Side-chain swaps in a nanobody against copper resistance protein C

The target is copper resistance protein C from Enterobacterales.

Target sequence: MNKRKHQKVITLDFSEGIELAFSKVKVTDKEGKEITVGKLSLDPVNNTKLLLPLEGELAEGNYSVDWSVVSVDGHKTKGSYQFSVK

Starting nanobody, numbered sequentially like the target: DVQLQESGGGSVQAGGSLTLSCTASGLVSRLLRMGWYRQAPGKERELIATIFRGGKIMYKDSVQGRFIITRDNTGDNTKSTVTLQMNRLKPEDTAVYYCNTISSPYLRQTWGQGTRVTVSS

Backbone model:
């Protein structure tokens, strides 16, 4: 039997439209090692939603998502959150 | 919504300068920002300079220090004009330059027709 991989896309939702060109998102494991990710993009129909494809399956463990964005009216904000993979 | 009228562009030797202009008319009170994208042959369109409603300006690193965006709102909010002064032009600045706007509340984008800039070595 072959296992099926699940592609994961990290979705970040904001209260304002986002300027993709000036925005960054980083994913790190608990040791602080940066995880290789796909190209950051906006949802095709929703400029308030950032999409970050994960390349390949993540190992079991805890991860931190650190983000820094610029809204379409010029406001800069940053934050982080964590998630776990089993 | 707004209508965009672009002008400027053309051919210049490396080290030269050009000025692009974009005038938005219509519902300009709804503009959140105006700026320029460019698309070089075989490349994706990229945002290179923008001026937000509150006056904040941001540039891509590749043009920072060489390009200057400014805004002049004519009179009573019926038009908004931005200019892009492009100095110390390099062959890699060769592209089609598009004026672009985002308007409230639905974040609608409007695109100019595109203005060709060619920089020869």
């Amino acid at each position: 039997m072959n296992k099926r991989k699940h592609q994961k896309v990290i979705t970040l939702d904001f209260s304002e439209g986002i300027e993709l060109a000036f925005s960054k998102v980083k994913v790190t494991d608990k040791e602080g090692k940066e995880i290789t990710v796909g190209k950051l993009s906006l949802d095709p129909v929703n400029n308030t939603k950032l999409l970050l494809p994960l390349e390949g399956e993540l190992a079991e463990g805890n991860y931190s998502v650190d983000w820094s964005v610029v809204s379409v009216d010029g406001h800069k904000t940053k934050g982080s959150y964590q998630f776990s993979v089993k | 919504d707004v209508q965009l009228q672009e002008s400027g562009g053309g051919s210049v030797q490396a080290g030269g300068s050009l000025t692009l202009s974009c005038t938005a008319s219509g519902l300009v009170s709804r503009l959140l920002r105006m700026g320029w994208y460019r698309q070089a042959p075989g490349k994706e369109r990229e945002l290179i300079a923008t001026i937000f409603r509150g006056g904040k300006i941001m540039y891509k690193d590749s043009v920072q220090g060489r390009f200057i965006i400014t805004r002049d709102n004519t009179g009573d909010n019926t038009k908004s004009t931005v200019t892009l002064q492009m100095n110390r032009l390099k062959p890699e600045d060769t592209a089609v330059y598009y004026c672009n706007t985002i308007s409230s509340p639905y974040l609608r984008q409007t695109w100019g027709q595109g203005t060709r800039v060619t920089v020869s070595s």

All structures and changes in binding described here come from computation, not measurement.

(1) Following K56L/I102R in the nanobody, the complex is predicted to be about as stable as the baseline, which is the starting design. In CDR2, K56 hydrogen-bonds to the backbone of target G74, whereas leucine only rests against G74 and K76. In CDR3, I102 lies against target V72, whereas arginine forms a salt bridge with target E19. Nearby, binder F52 trades contact with target D73 for V70. The gains and losses may cancel, or each may matter little. Neither swap is kept.

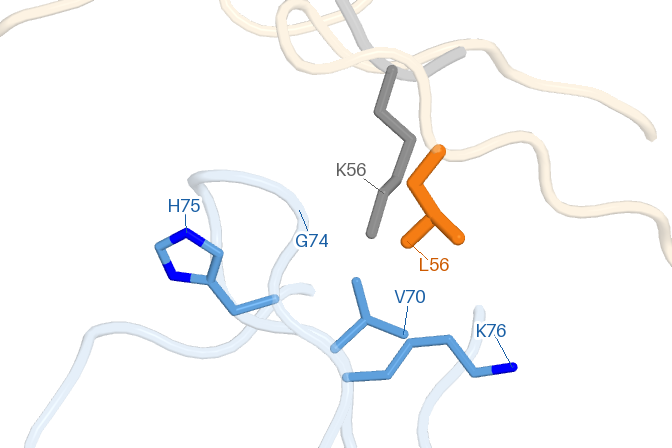
K56L near target V70, G74 and K76, with the old side chain gray, the new one orange and target residues blue. Here and below, any dashes link polar atoms that lie close in one sampled model; the text follows the consensus of the predictions, so the two can differ.

(2) M58F is expected to weaken binding greatly. The binder's M58, in CDR2, fits against target F22, V70 and K76, but with phenylalanine there is no reliable model of the complex. A rigid ring may be too bulky for a space that flexible methionine can adapt to. M58 stays.

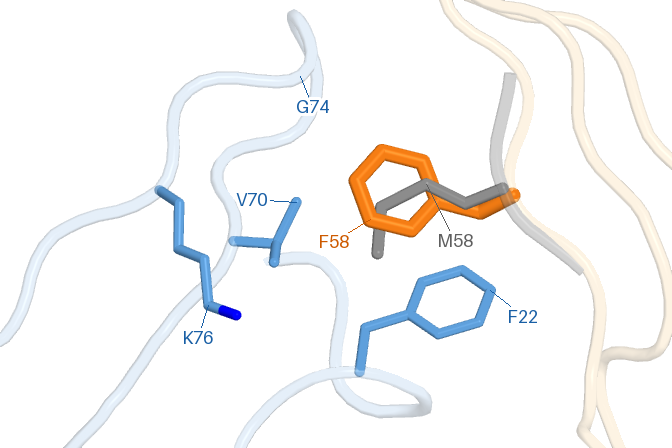
M58F beside target F22, V70 and K76.

(3) With F52S/I102P, predicted binding gets much worse. The baseline's F52, in CDR2, spreads across target E19, V72, D73 and G74, while I102 meets V72. The variant cannot be placed on the target with confidence. Serine removes a broad packing surface and proline constrains the CDR3 backbone, so either could be responsible, and both are dropped.

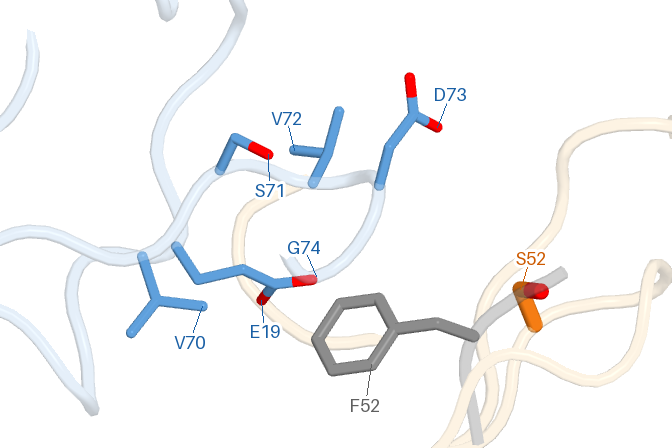
F52S facing target E19, V72, D73 and G74.

(4) The L107F variant is predicted to bind about as well as the baseline. In CDR3, L107 only grazes target G17, N47, T48 and V72. Phenylalanine sits more fully against E16, G17, T48 and V72, and a backbone hydrogen bond links it to N47. The added contact brings no evident benefit, for reasons the model does not reveal, and leucine is retained.

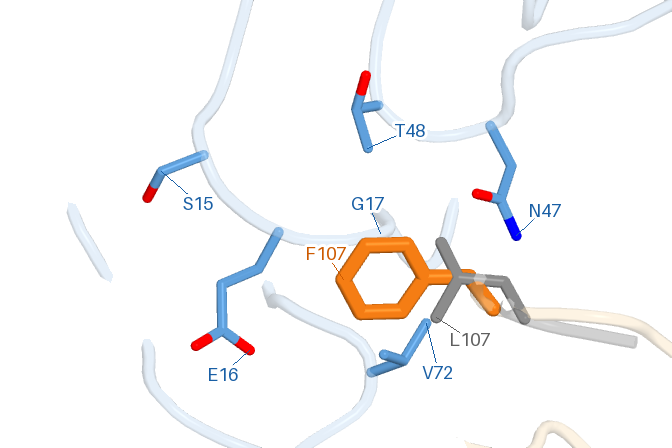
L107F among target E16, G17, N47, T48 and V72.

(5) Following F52Y, the modelled complex is more stable. Tyrosine preserves the ring's contact with target V72, D73 and G74 and adds a hydrogen bond to target E19. The likely advantage is that its hydroxyl gives the carboxylate a polar partner without sacrificing the flat aromatic face. This variant becomes the baseline.

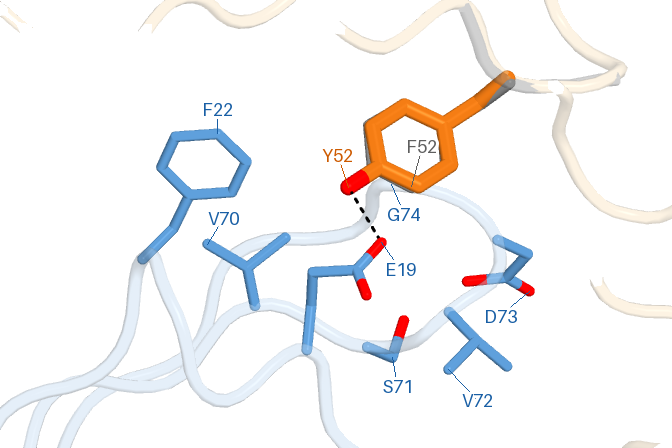
F52Y beside target E19, V72, D73 and G74.

(6) R33F/I102L is expected to weaken binding severely. The binder's R33, in CDR1, forms a salt bridge with target E19, and I102 sits against target V72. No dependable bound arrangement emerges for the variant. Phenylalanine cannot pair with a carboxylate, which is a plausible cause, although the accompanying swap may contribute. The baseline is unchanged.

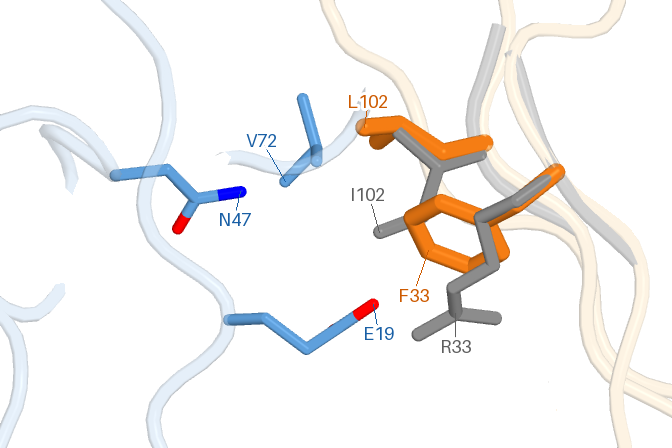
R33F/I102L laid onto the earlier design's pose, with target E19, N47 and V72.

(7) With R33N, predicted binding gets worse. The salt bridge to target E19 gives way to a hydrogen bond with the backbone of target V72, and binder L32 comes to rest against target D73. These contacts apparently do not make up for the lost charge pair, suggesting that E19 is better served by a long, positive side chain here. R33 is kept.

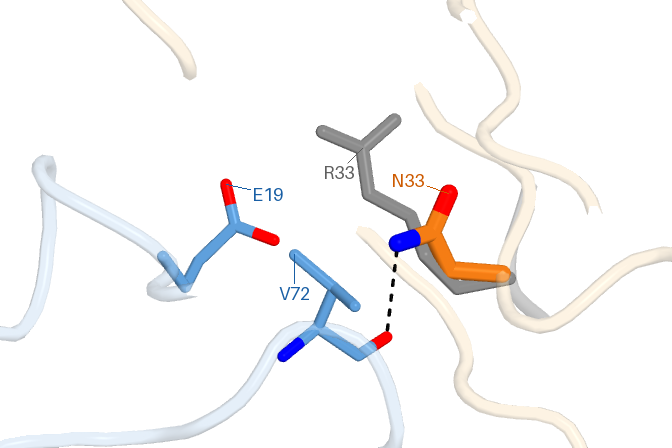
R33N near target E19 and V72.

(8) The Y52L/L107I variant is predicted to be a far poorer binder than the baseline, and its position on the target is unresolved. Y52 supplies a hydrogen bond to target E19 and a ring against V72, D73 and G74, neither of which leucine can reproduce. Since L107 only skims target G17, N47 and V72, the lost tyrosine is the likelier cause, though the pair does not establish this. Both swaps are discarded.

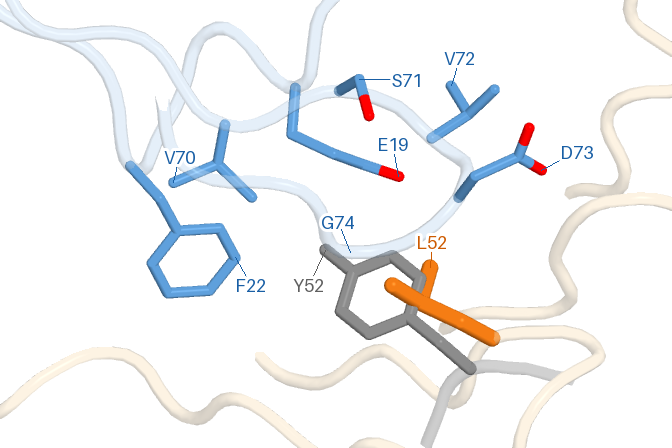
Y52L facing target E19, V72, D73 and G74.

(9) Following I102L alone, the complex is predicted to be less stable. Both isomers touch target V72, so the contacts do not explain the loss. Isoleucine branches closer to the backbone and may fit or support the loop better. The result also cautions against blaming variant 6 entirely on R33F. I102 remains.

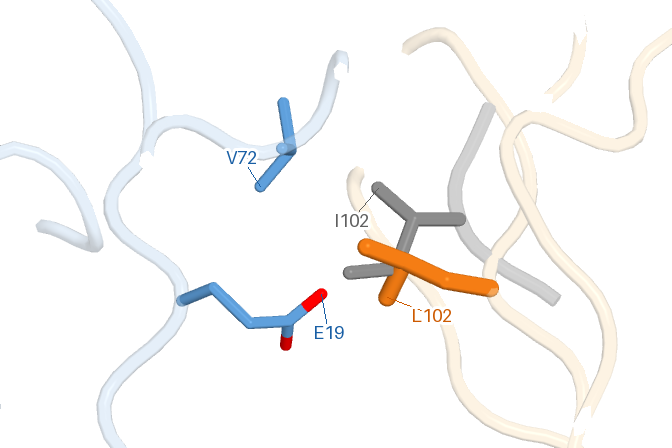
I102L near target E19 and V72.

(10) T50P/L107H is expected to improve binding. In CDR2 of the baseline, T50 makes only glancing contact with target F22, whereas proline settles against it. At binder position 107, histidine turns leucine's slight contacts into a hydrogen bond with target N47 and closer packing with N47 and V72. Proline's nonpolar ring suits an aromatic neighbor, and histidine's polar ring suits an amide, so either or both may help. The pair enters the baseline.

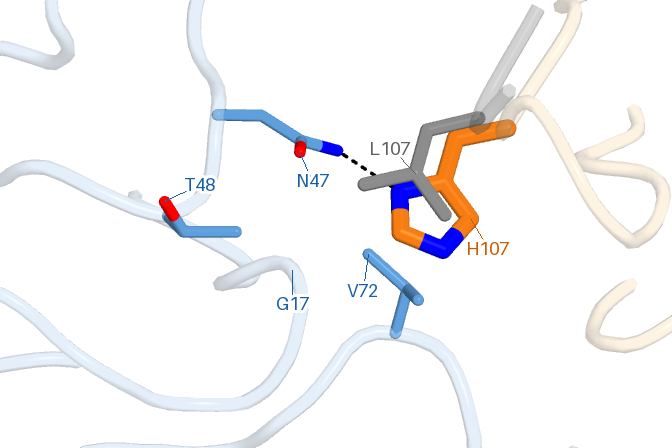
L107H among target G17, N47, T48 and V72.

(11) With L32R/Y52R, predicted binding gets much worse, and the model finds no convincing complex. The baseline's L32, in CDR1, brushes target V72 and D73, while Y52 covers that stretch and bonds to E19. Arginines might seem suited to these acidic residues, but they replace a nonpolar side chain and an aromatic ring, and may concentrate too much positive charge around binder R33. Neither is adopted.

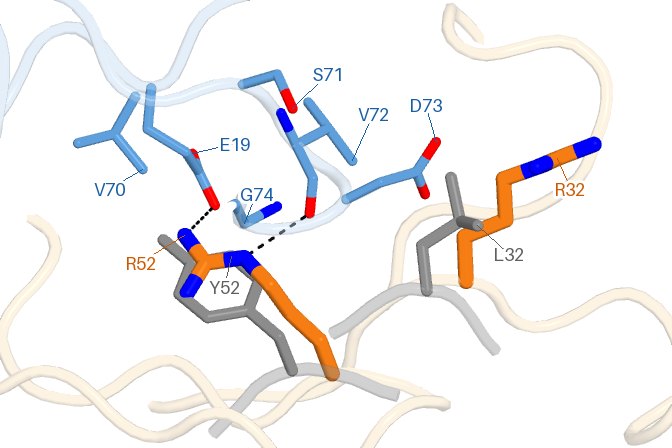
L32R/Y52R beside target E19, V72, D73 and G74.

(12) The P50F/H107N variant is predicted to bind far less well than the baseline. P50 nestles against target F22, and H107 bonds to target N47 while touching V72. No trustworthy placement shows what becomes of these contacts. Phenylalanine could crowd F22, and asparagine, though able to hydrogen-bond, offers less surface than histidine. The effects cannot be separated, and both swaps are dropped.

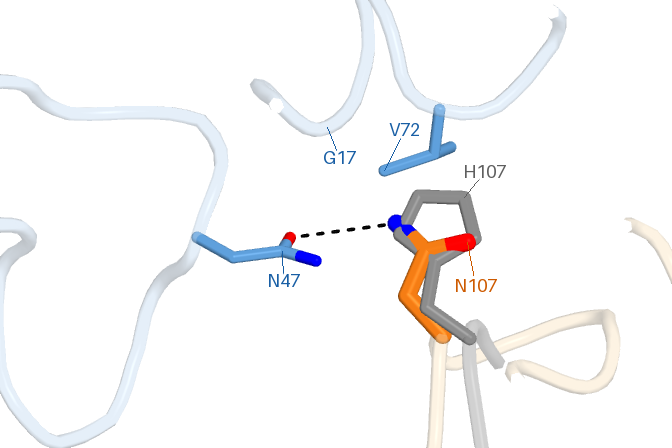
H107N near target G17, N47 and V72.

(13) Following L32F/Y52V, the complex is predicted to be much less stable, with no well-defined binding mode. Valine lacks both the reach of Y52 toward target E19 and its broad face against V72, D73 and G74. A new ring at binder position 32, where leucine lightly meets V72 and D73, apparently fails to compensate and could itself interfere. The baseline stands.

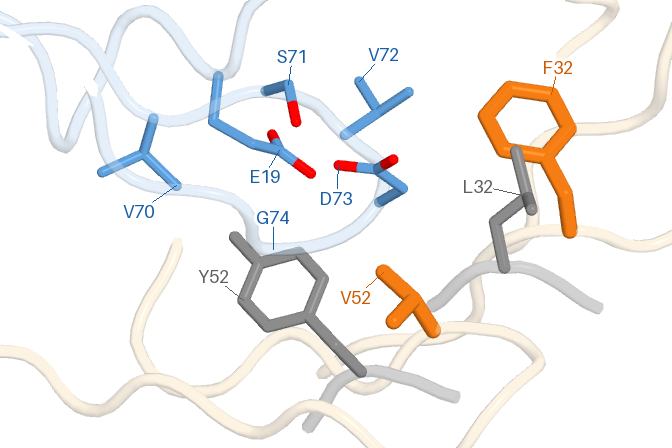
L32F/Y52V facing target E19, V72, D73 and G74.

(14) K56R/M58L is expected to strengthen binding. Arginine retains lysine's hydrogen bond to the backbone of target G74 and adds contact with target K76, despite bringing like charges close. Leucine meets target F22 and V70, as methionine does in the baseline, and binder Y52 now also reaches V70. A snugger fit around this hydrophobic patch may explain the gain, but the variant does not isolate either swap. Both are carried forward.

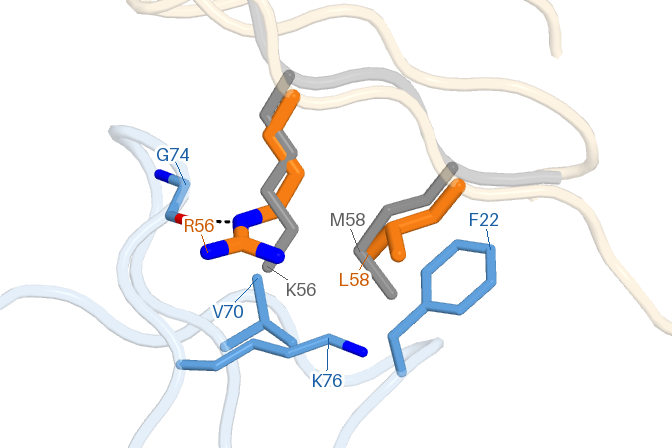
K56R/M58L beside target F22, V70, G74 and K76.

(15) With I102H, predicted binding gets worse. Histidine still touches target V72, but binder H107 loses its own contact with V72, and binder Y52 loses contact with target V70. The differently shaped side chain seems to unsettle its neighbors' packing. Isoleucine is retained.

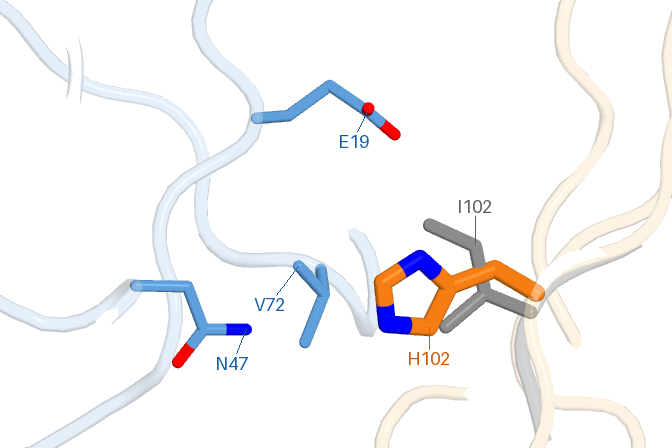
I102H near target E19, N47 and V72.

(16) The Y52N/H107R variant is predicted to be a much weaker binder than the baseline, and no bound pose can be assigned with confidence. Asparagine is polar but probably too short to replace Y52, which bonds to target E19 and spans V70, V72, D73 and G74. Arginine also removes the compact ring that H107 presents to target N47 and V72. Either change could matter, and neither is kept.

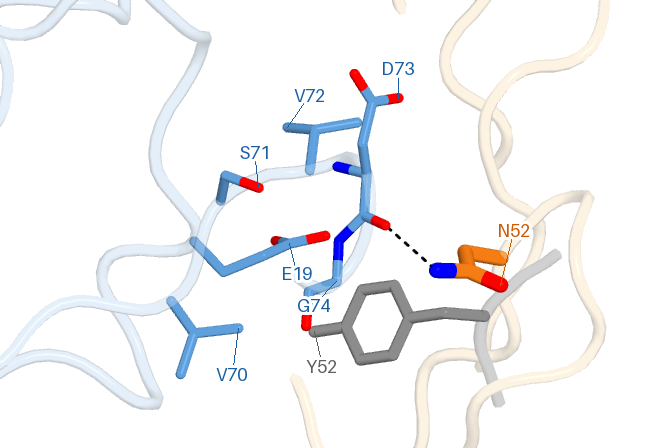
Y52N facing target E19, V70, V72, D73 and G74.

(17) Following R56S, the modelled complex is about equally stable. Serine only brushes target G74, giving up the backbone hydrogen bond and the contact with target K76, and binder Y52 loses contact with V70. Relief of the repulsion between R56 and K76 may offset these losses. This tolerance suggests, without proving, that M58L contributes more than K56R in variant 14. The baseline keeps R56.

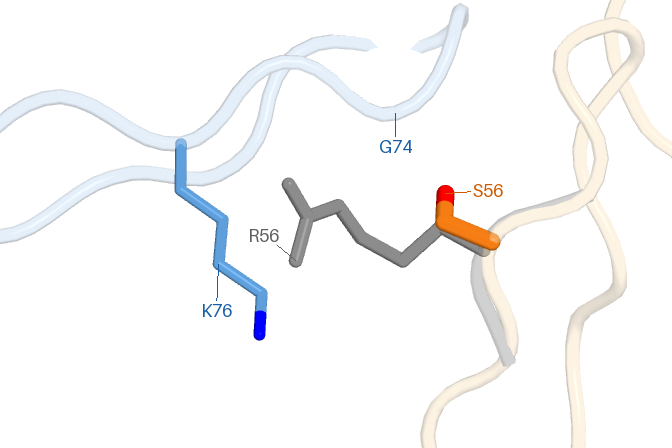
R56S beside target G74 and K76.

The best design overall is variant 14, carrying T50P/F52Y/K56R/M58L/L107H. It is predicted to bind far better than the starting nanobody, although confidence in its modelled interface is only moderate.

Final sequence: DVQLQESGGGSVQAGGSLTLSCTASGLVSRLLRMGWYRQAPGKERELIAPIYRGGRILYKDSVQGRFIITRDNTGDNTKSTVTLQMNRLKPEDTAVYYCNTISSPYHRQTWGQGTRVTVSS

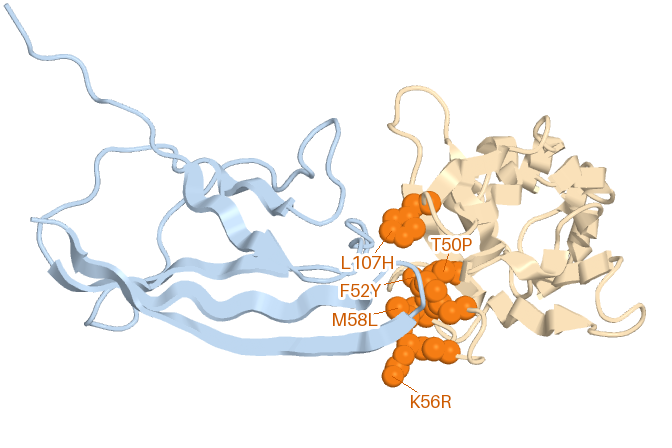
The final complex, with the target pale blue, the binder pale orange and side chains that differ from the start as orange spheres.

The predictions favor a binder that meets target E19 with both a positive charge and a hydrogen-bond donor, supplied by R33 and Y52. The tyrosine ring also covers target V70, V72, D73 and G74. Every variant without a ring at binder position 52 fares far worse in the models, although each carries a second swap.

Around target F22, the models favor modestly sized nonpolar side chains: P50 and L58, alongside the binder's framework L47. Target V72 is met by L32 and I102, with isoleucine preferred to leucine or histidine at 102. Binder H107, adopted together with P50, offers a polar ring to target N47. Framework E44 forms a salt bridge with target K39, but its contribution is untested. Binder position 56 appears permissive despite its hydrogen bond to G74.

The predictions argue against removing the charge at binder position 33, giving up the aromatic ring at 52, or placing phenylalanine at 58 and possibly at 50. Extra contact alone, as with L107F, need not improve predicted binding.